Minibinder variants against a bacterial haloacid dehalogenase domain hydrolase

The starting design is a 66-residue minibinder that lays its strands and loops against a mostly helical face of the target, a bacterial haloacid dehalogenase domain protein hydrolase. All structures here are predicted, and each outcome is computed from them rather than measured.

Target sequence: MFKLEIPRVGMLEIKHLVLDFNGTLSVDGQVKTGVKEKLLELSKDLEIHVVTADTFGKAKKTLIDVDCKVHILPPEEAHDELKLKYVEELGAKNVCAIGNGSNDALMLAEAGLGIAVLMEEGMSREAFLAADVLVKDINDALDLLLKPLRLKATLRR

Starting binder: RYYLVKADGVLLIVRFDEANNQFVVREPKKPDRQYVYPVDKDDDANLERVAREAAQKVLRERRAAQ

Predicted structure:
């Protein structure tokens, strides 16, 4: 479990890391350099979940060497609502959610910590409005958890 | 259907409850504090606009109760 006391905000307690795949962990189907090593380190304290519409198992193959759960979203349902429900069922207050798109906005808003990334696919306006923290790279997002003094400095009041 | 609405600097989640033809409005991270607003039959042509109006009404009512 990740725990961080944030001055004048309170205790942040994270048990689950929930991530979008395309546009967040990966660009053009390729996981960004350095990401797998950071996920393996984080998995020592966090349960890692990747939530994706990938129907051909590409995310599972790419992430086979990472200790994570890959959850494939049904193609005929509203993905923003499914991602929100997933985070709620884990206990939203104990979730760190990371995403970039409009279909991530609900889970970013509800999670105990929402991080939006601005990478090659961009960041939607809805994700921008919903997140607690904005970063330029998925590695920077993961480093907020691996180097928690950065996160504390950003969120303290 | 869900709408993420920012009104008066406050972010709100607005869910359309089709079974009861109403909006359920709440702040993120506060699932136990919900407000319900019925949808007028004449309003259902533009649910996004009505969702924004519902959010604004919730904020006004919360302020008046303080």
């Amino acid at each position: 479990m990740f725990k961080l006391e944030i001055p004048r905000v309170g205790m942040l307690e994270i048990k689950h890391l929930v991530l979008d795949f395309n546009g967040t962990l990966s660009v053009d189907g390729q996981v960004k350099t350095g990401v797998k090593e950071k996920l393996l380190e984080l998995s020592k304290d966090l349960e890692i979940h990747v939530v994706t519409a990938d129907t051909f198992g590409k995310a599972k193959k790419t992430l086979i060497d990472v200790d994570c759960k890959v959850h494939i979203l049904p193609p005929e349902e509203a993905h923003d609502e499914l991602k929100l429900k997933y985070v709620e069922e884990l206990g939203a207050k104990n979730v760190c959610a990371i995403g970039n798109g409009s279909n991530d906005a609900l889970m970013l808003a509800e999670a105990g910590l929402g991080i939006a990334v601005l990478m090659e696919e961009g960041m939607s306006r809805e994700a921008f409005l919903a997140a607690d923290v904005l970063v330029k790279d998925i590695n920077d997002a993961l480093d907020l958890l691996l180097k928690p003094l950065r996160l504390k400095a950003t969120l303290r009041r | 259907r869900y709408y993420l609405v920012k009104a008066d600097g406050v972010l709100l989640i607005v869910r359309f409850d089709e079974a009861n033809n109403q909006f359920v409005v709440r702040e993120p991270k506060k699932p136990d504090r919900q407000y319900v607003y019925p949808v007028d039959k004449d309003d259902d042509a533009n649910l996004e606009r009505v969702a924004r109006e519902a959010a604004q009404k919730v904020l006004r009512e919360r302020r008046a109760a303080q």

Binder Tyr2 rests against target Glu81, Leu84 and Leu106, binder Leu4 against Ala105 and Ala130, and binder Pro28 against Ala109. Around this largely nonpolar patch, binder Arg1 forms a salt bridge with target Asp80, and binder Arg26 with Glu88 and Glu110. Binder Lys29 pairs with target Asp132, hydrogen-bonds to the Ala111 backbone, and meets Glu110 through both packing and a backbone hydrogen bond. Substitutions are always in the binder, and every residue named with a number above 66 is the target's.

1. Leu4→Phe, Leu11→Pro, Lys30→Gly and Pro31→Lys together score below the starting design, which remains the incumbent, the best so far. Phe4 extends to target Ala109 and Leu129, and binder Lys6 gains packing and a hydrogen bond with Leu129, while position 11 loses its faint contacts. Proline lacks the amide hydrogen used in strand pairing, so a disturbed second strand may outweigh the gains.

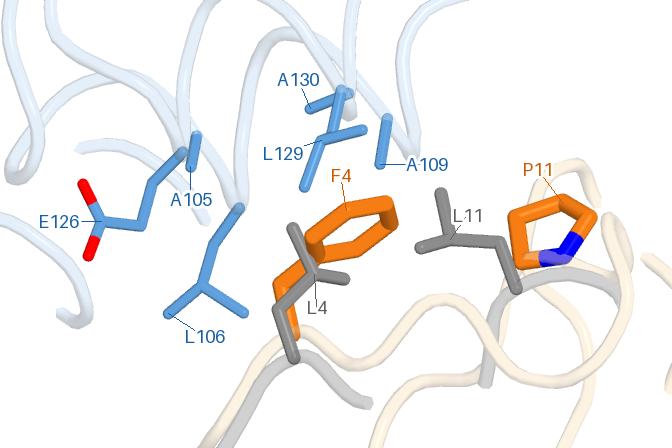
Leu4→Phe and Leu11→Pro near target Ala105, Ala109, Leu129 and Ala130, with old side chains gray, new ones orange and target residues blue. Only one of the repeated predictions is pictured each time, with dashes for its possible hydrogen bonds; only those that persist from model to model count as bonds in the text.

2. The variant with Arg26→Tyr and Pro31→Val scores below the incumbent. Neutral tyrosine only grazes target Glu88 and Glu110, where arginine forms salt bridges, and binder Leu4 slips off Ala105. Position 31 is marginal either way, so the lost charge pairing is the likelier cause.

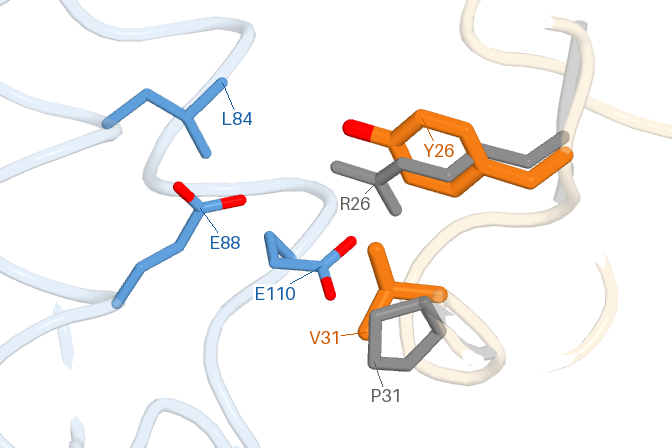
Arg26→Tyr and Pro31→Val with target Leu84, Glu88 and Glu110.

3. Tyr2→Ala with Leu11→Val comes in below the incumbent. Ala2 still meets target Glu81, adding a backbone hydrogen bond, but no longer reaches Leu84 or Leu106. Val11 only brushes Leu129, and binder Leu4 loses Ala105. New salt bridges from binder Arg1 to Glu81 and Arg15 to Glu88 apparently cannot make up for the missing nonpolar contact.

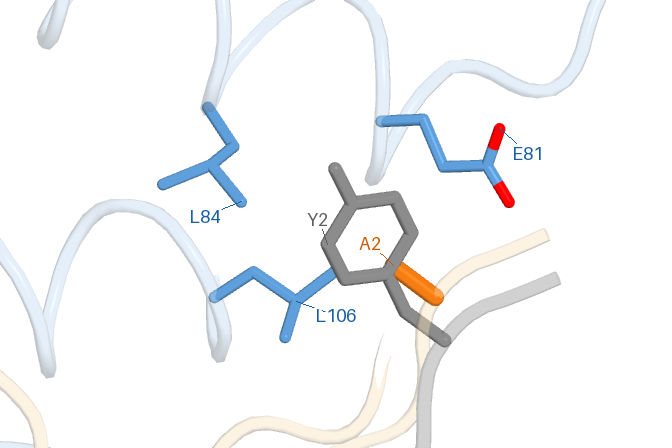
Tyr2→Ala beside target Glu81, Leu84 and Leu106.

4. With Leu11→Tyr and Lys29→Asn, the design scores far below the incumbent. It cannot be placed reliably on the target, so its contacts are unknown. Asparagine is shorter than lysine and uncharged, which rules out the salt bridge to target Asp132. That may explain the drop, though the bulkier residue at position 11 could contribute.

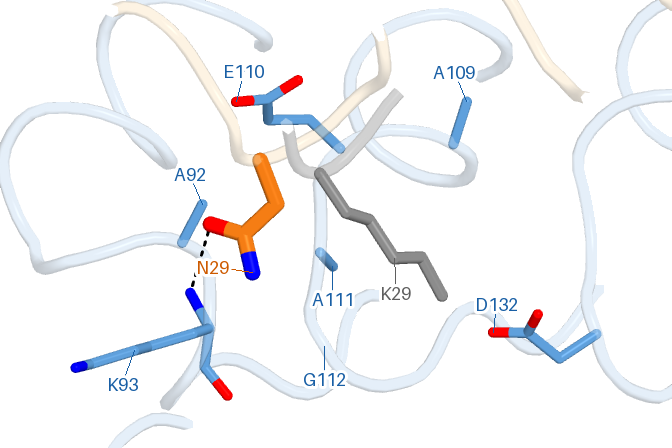
Lys29→Asn with target Glu110, Ala111, Gly112 and Asp132.

5. Arg1→Asn, Ile13→Arg, Lys29→Gln and Pro31→Asn put the variant far below the incumbent. Its position on the target is uncertain. The positive partners of target Asp80 and Asp132 are both gone, and a charge replaces the isoleucine near nonpolar Leu106. Any of these could be costly.

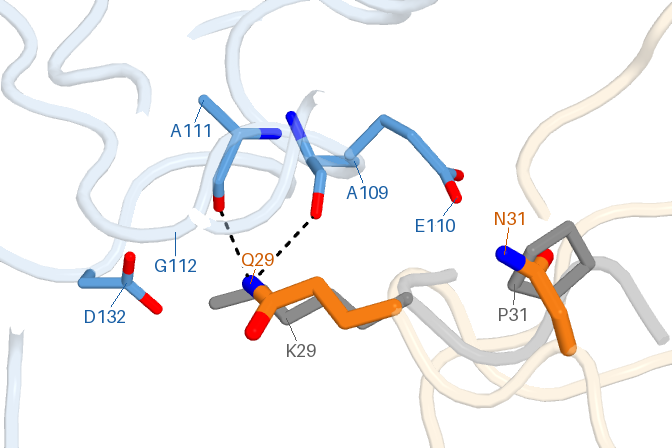
Lys29→Gln and Pro31→Asn with target Glu110, Ala111 and Asp132.

6. A variant combining Tyr2→His, Leu4→Phe, Pro28→Ser and Lys29→Ile scores far below the incumbent. No dependable binding arrangement emerges. Every replaced residue is an interface contact, and isoleucine offers nothing polar to target Ala111 or Asp132. A third variant lacking Lys29 and faring this way suggests that the lysine is an anchor, although none isolates it.

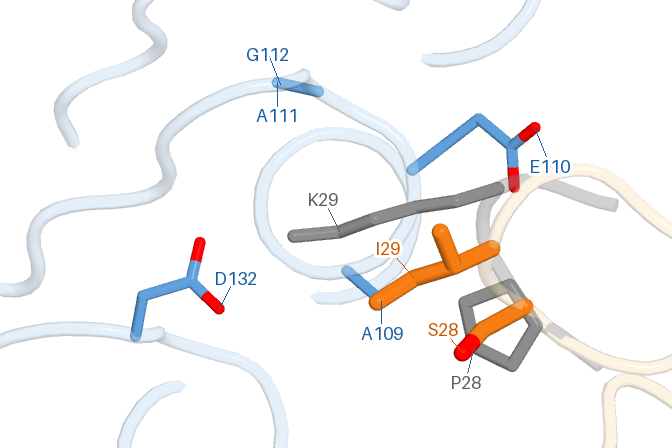
Lys29→Ile and Pro28→Ser near target Ala109, Glu110 and Asp132, with the variant laid onto the earlier design's pose.

7. Arg1→Ser, Leu4→Tyr, Ile13→Met and Arg26→Trp score far below the incumbent. The prediction leaves the docking unresolved. Removing both arginines takes away the partners of target Asp80, Glu88 and Glu110, while tyrosine brings bulk and a hydroxyl to the position facing Ala105 and Ala130. Lys29 is still present, so it seems insufficient by itself.

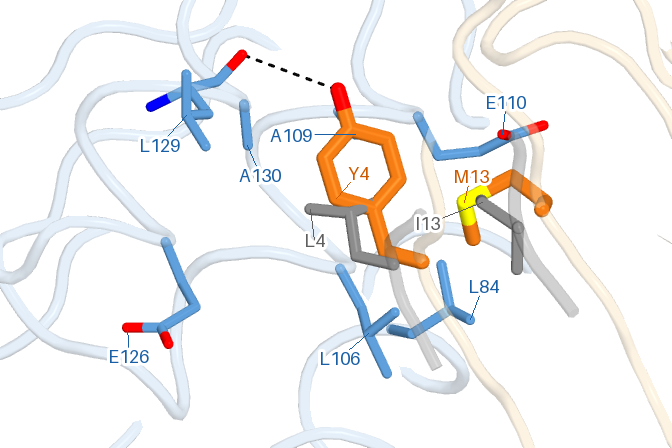
Leu4→Tyr and Ile13→Met with target Leu106, Ala109, Leu129 and Ala130.

8. Glu48→Arg with Gln56→Glu scores above the incumbent, and both substitutions are carried forward. They lie in the binder's helix and have no lasting contact with the target before or after. Elsewhere, binder Lys6 and Leu11 now settle against target Leu129. The altered charges may act through the binder's own fold, but the contacts supply no direct explanation.

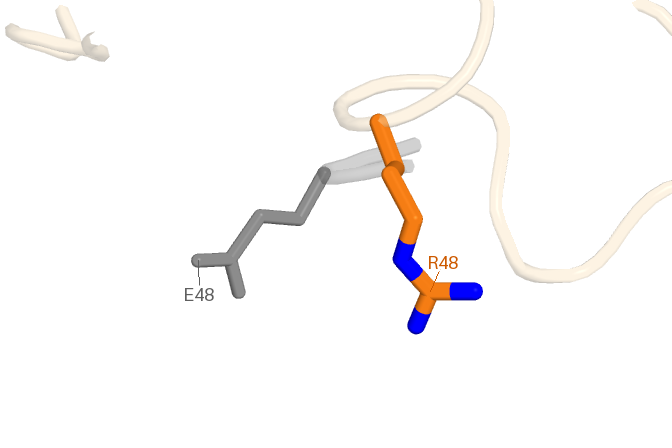
Glu48→Arg, with the old binder laid onto the new pose and no target residue close enough to draw.

9. Tyr2→Met and Pro28→Leu take the design far below the new incumbent. The modelled placement is too uncertain to read contacts from. Methionine replaces the ring lying on target Glu81, Leu84 and Leu106. Losing the proline at target Ala109 may also loosen the loop that presents binder Lys29.

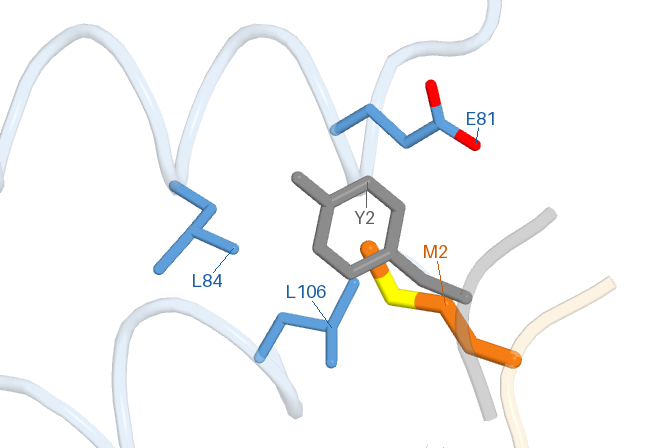
Tyr2→Met near target Glu81, Leu84 and Leu106, with the variant superimposed on the earlier design's pose.

10. The variant carrying Arg33→His, Asp43→Ser, Asn46→Leu and Arg48→Glu scores far below the incumbent. None of these loop and helix positions steadily touches the target in either design, so contacts do not explain the drop. Arg48→Glu reverses part of variant 8, but its share cannot be separated from the rest.

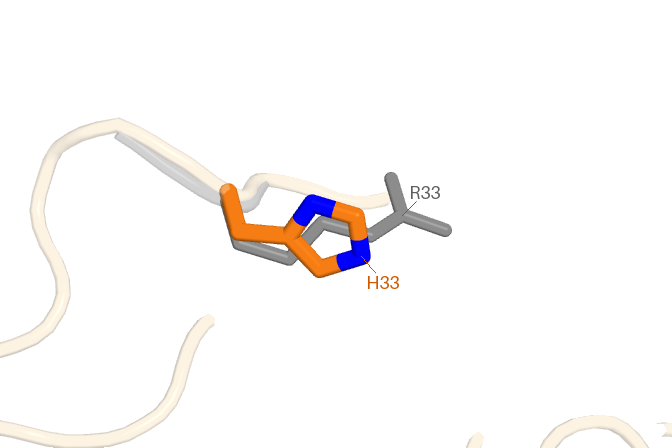
Arg33→His, with no target residue near enough to show.

11. Pairing Leu11→Lys with Arg26→Lys scores below the incumbent. Lys11 trades packing against target Leu129 for hydrogen bonds to the backbones of Leu129 and Ala130. Lys26 keeps the salt bridge to Glu110 but loses Glu88. Together with variant 2, this suggests that position 26 benefits from arginine's broad guanidinium group, which can span both glutamates.

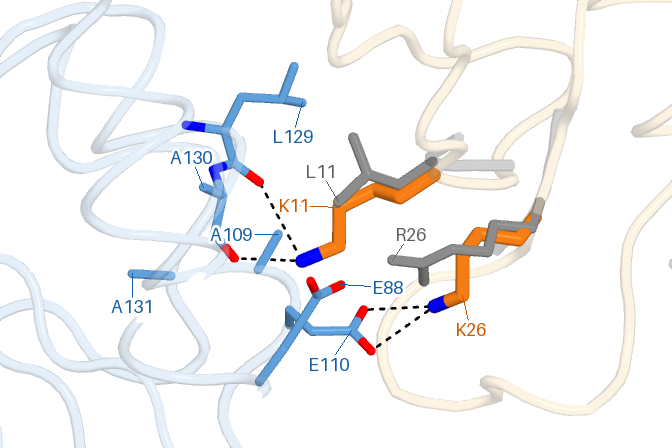
Leu11→Lys and Arg26→Lys with target Glu88, Glu110, Leu129 and Ala130.

12. Asp8→Gly and Val14→Ala leave the variant below the incumbent. Neither position holds a target contact, yet binder Leu4 loses Ala130, and Lys6 and Leu11 come away from Leu129, while Arg1 gains a backbone hydrogen bond to Glu81. A more flexible loop and a poorer strand-forming residue may weaken support for the contacting side chains.

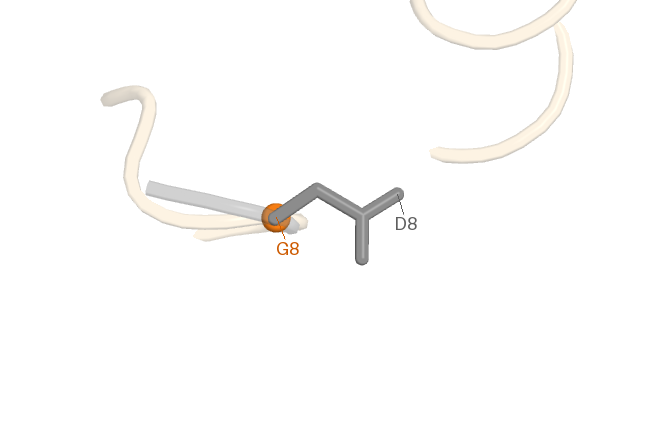
Asp8→Gly, with no target residue within drawing range.

13. Leu11→Trp plus Ile13→Leu scores far below the incumbent. Trp11 still lies against target Leu129, and Leu13 skims Leu106 and Glu110 as isoleucine does. Binder Lys6 loses Leu129 while Leu4 gains Ala109. These modest shifts do not account for so large a fall.

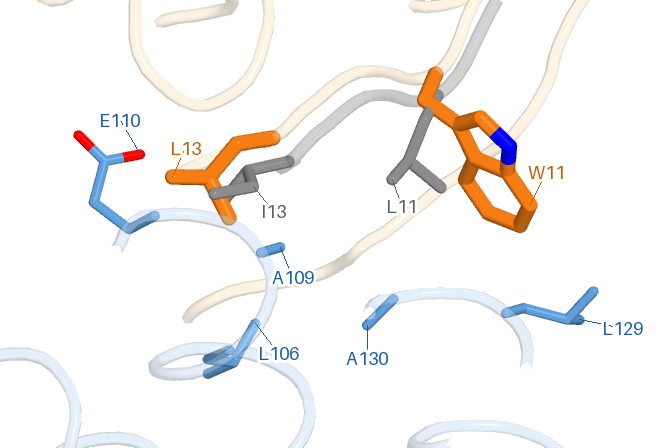
Leu11→Trp and Ile13→Leu beside target Leu106, Glu110 and Leu129.

14. With Tyr2→Trp and Leu4→Phe, the variant lands far below the incumbent. Trp2 keeps target Leu106 but gives up Glu81 and Leu84. Phe4 adds Ala109 and Glu126, while binder Lys6 and Leu11 both lose Leu129. The larger rings may fit this surface poorly; as in variant 1, wider contact from Phe4 comes without an overall gain.

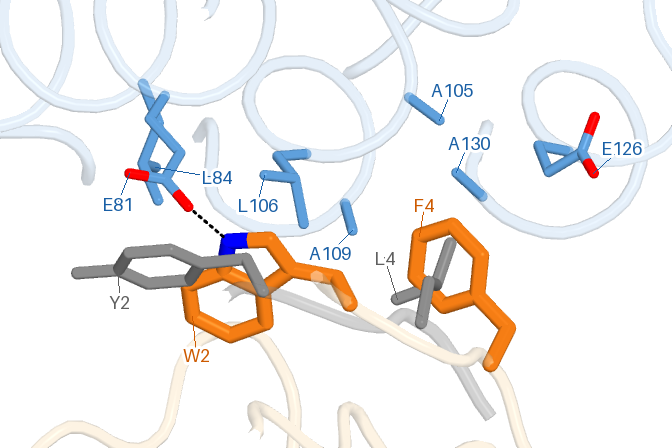
Leu4→Phe and Tyr2→Trp with target Glu81, Leu84, Ala105, Leu106 and Ala130.

15. Tyr2→Arg, Arg33→His, Glu53→Leu and Ala64→Glu score above the incumbent, and all four are kept. Arg2 gives up target Leu106 but retains Leu84, forms salt bridges with Glu81 and Glu88, and makes a backbone hydrogen bond to Glu81. Binder Leu4 picks up Leu106 and Arg1 meets Ala78, while Leu11 leaves Leu129. Arginine's aliphatic stem and charged tip suit a leucine flanked by glutamates. As the only substitution touching the target, it is a plausible source of the gain, though it is not tested alone.

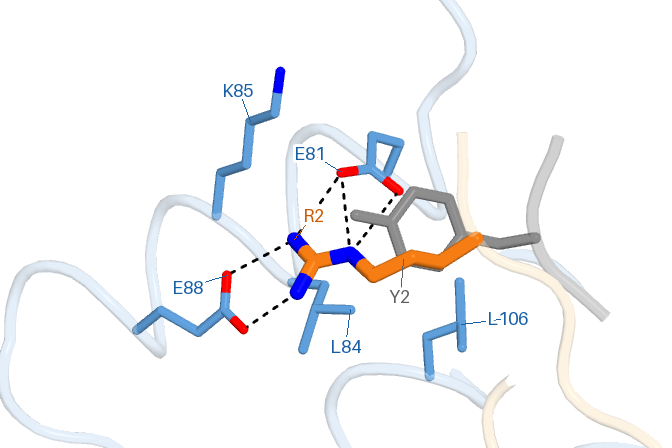
Tyr2→Arg with target Glu81, Leu84, Lys85, Glu88 and Leu106.

16. Phe23→Tyr with Leu47→Ala scores above the incumbent and replaces it. Position 23 is in the binder's third strand and position 47 in its helix, and neither keeps a target contact before or after. An effect on internal packing is possible, but the interface does not reveal the reason.

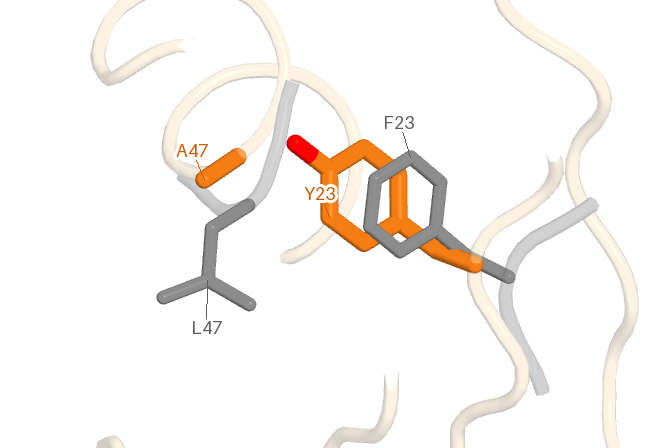
Phe23→Tyr and Leu47→Ala, with no target residue close enough to appear.

Variant 16 is the best design overall, scoring far above the start with a confidently predicted interface. It carries Tyr2→Arg, Phe23→Tyr, Arg33→His, Leu47→Ala, Glu48→Arg, Glu53→Leu, Gln56→Glu and Ala64→Glu.

Final binder: RRYLVKADGVLLIVRFDEANNQYVVREPKKPDHQYVYPVDKDDDANARRVARLAAEKVLRERREAQ

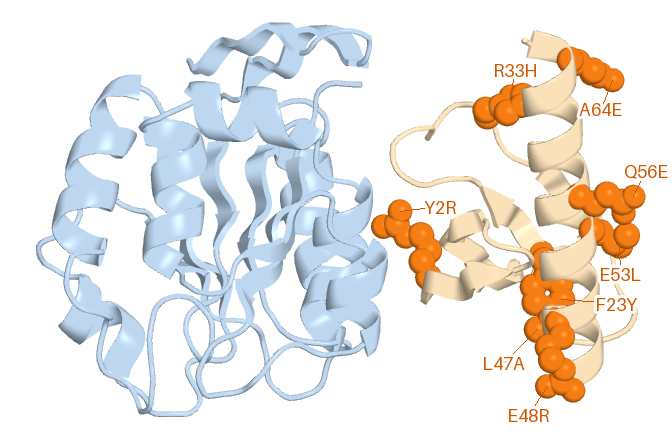
The whole final complex, with the target pale blue, the binder pale orange and side chains that differ from the start as orange spheres.

For this target, the predictions favor long, positive side chains around a compact nonpolar center. Binder Arg1 pairs with target Asp80, Arg2 with Glu81 and Glu88 while covering Leu84, and Arg26 with Glu88 and Glu110. Binder Lys29 engages Glu110, Ala111 and Asp132. The center suits moderate aliphatic side chains: binder Leu4 on target Ala105, Leu106, Ala109 and Ala130, Ile13 on Leu106, and Pro28 on Ala109. Positions away from the interface also move the computed outcome in both directions.

Because every variant combines substitutions, the cautions are inferences. The predictions disfavor replacing Lys29, Arg26 or Pro28, neutralizing Arg1, placing aromatic rings at positions 4 or 11, giving position 2 a side chain that misses target Leu84, and putting poor strand formers into the binder's second strand.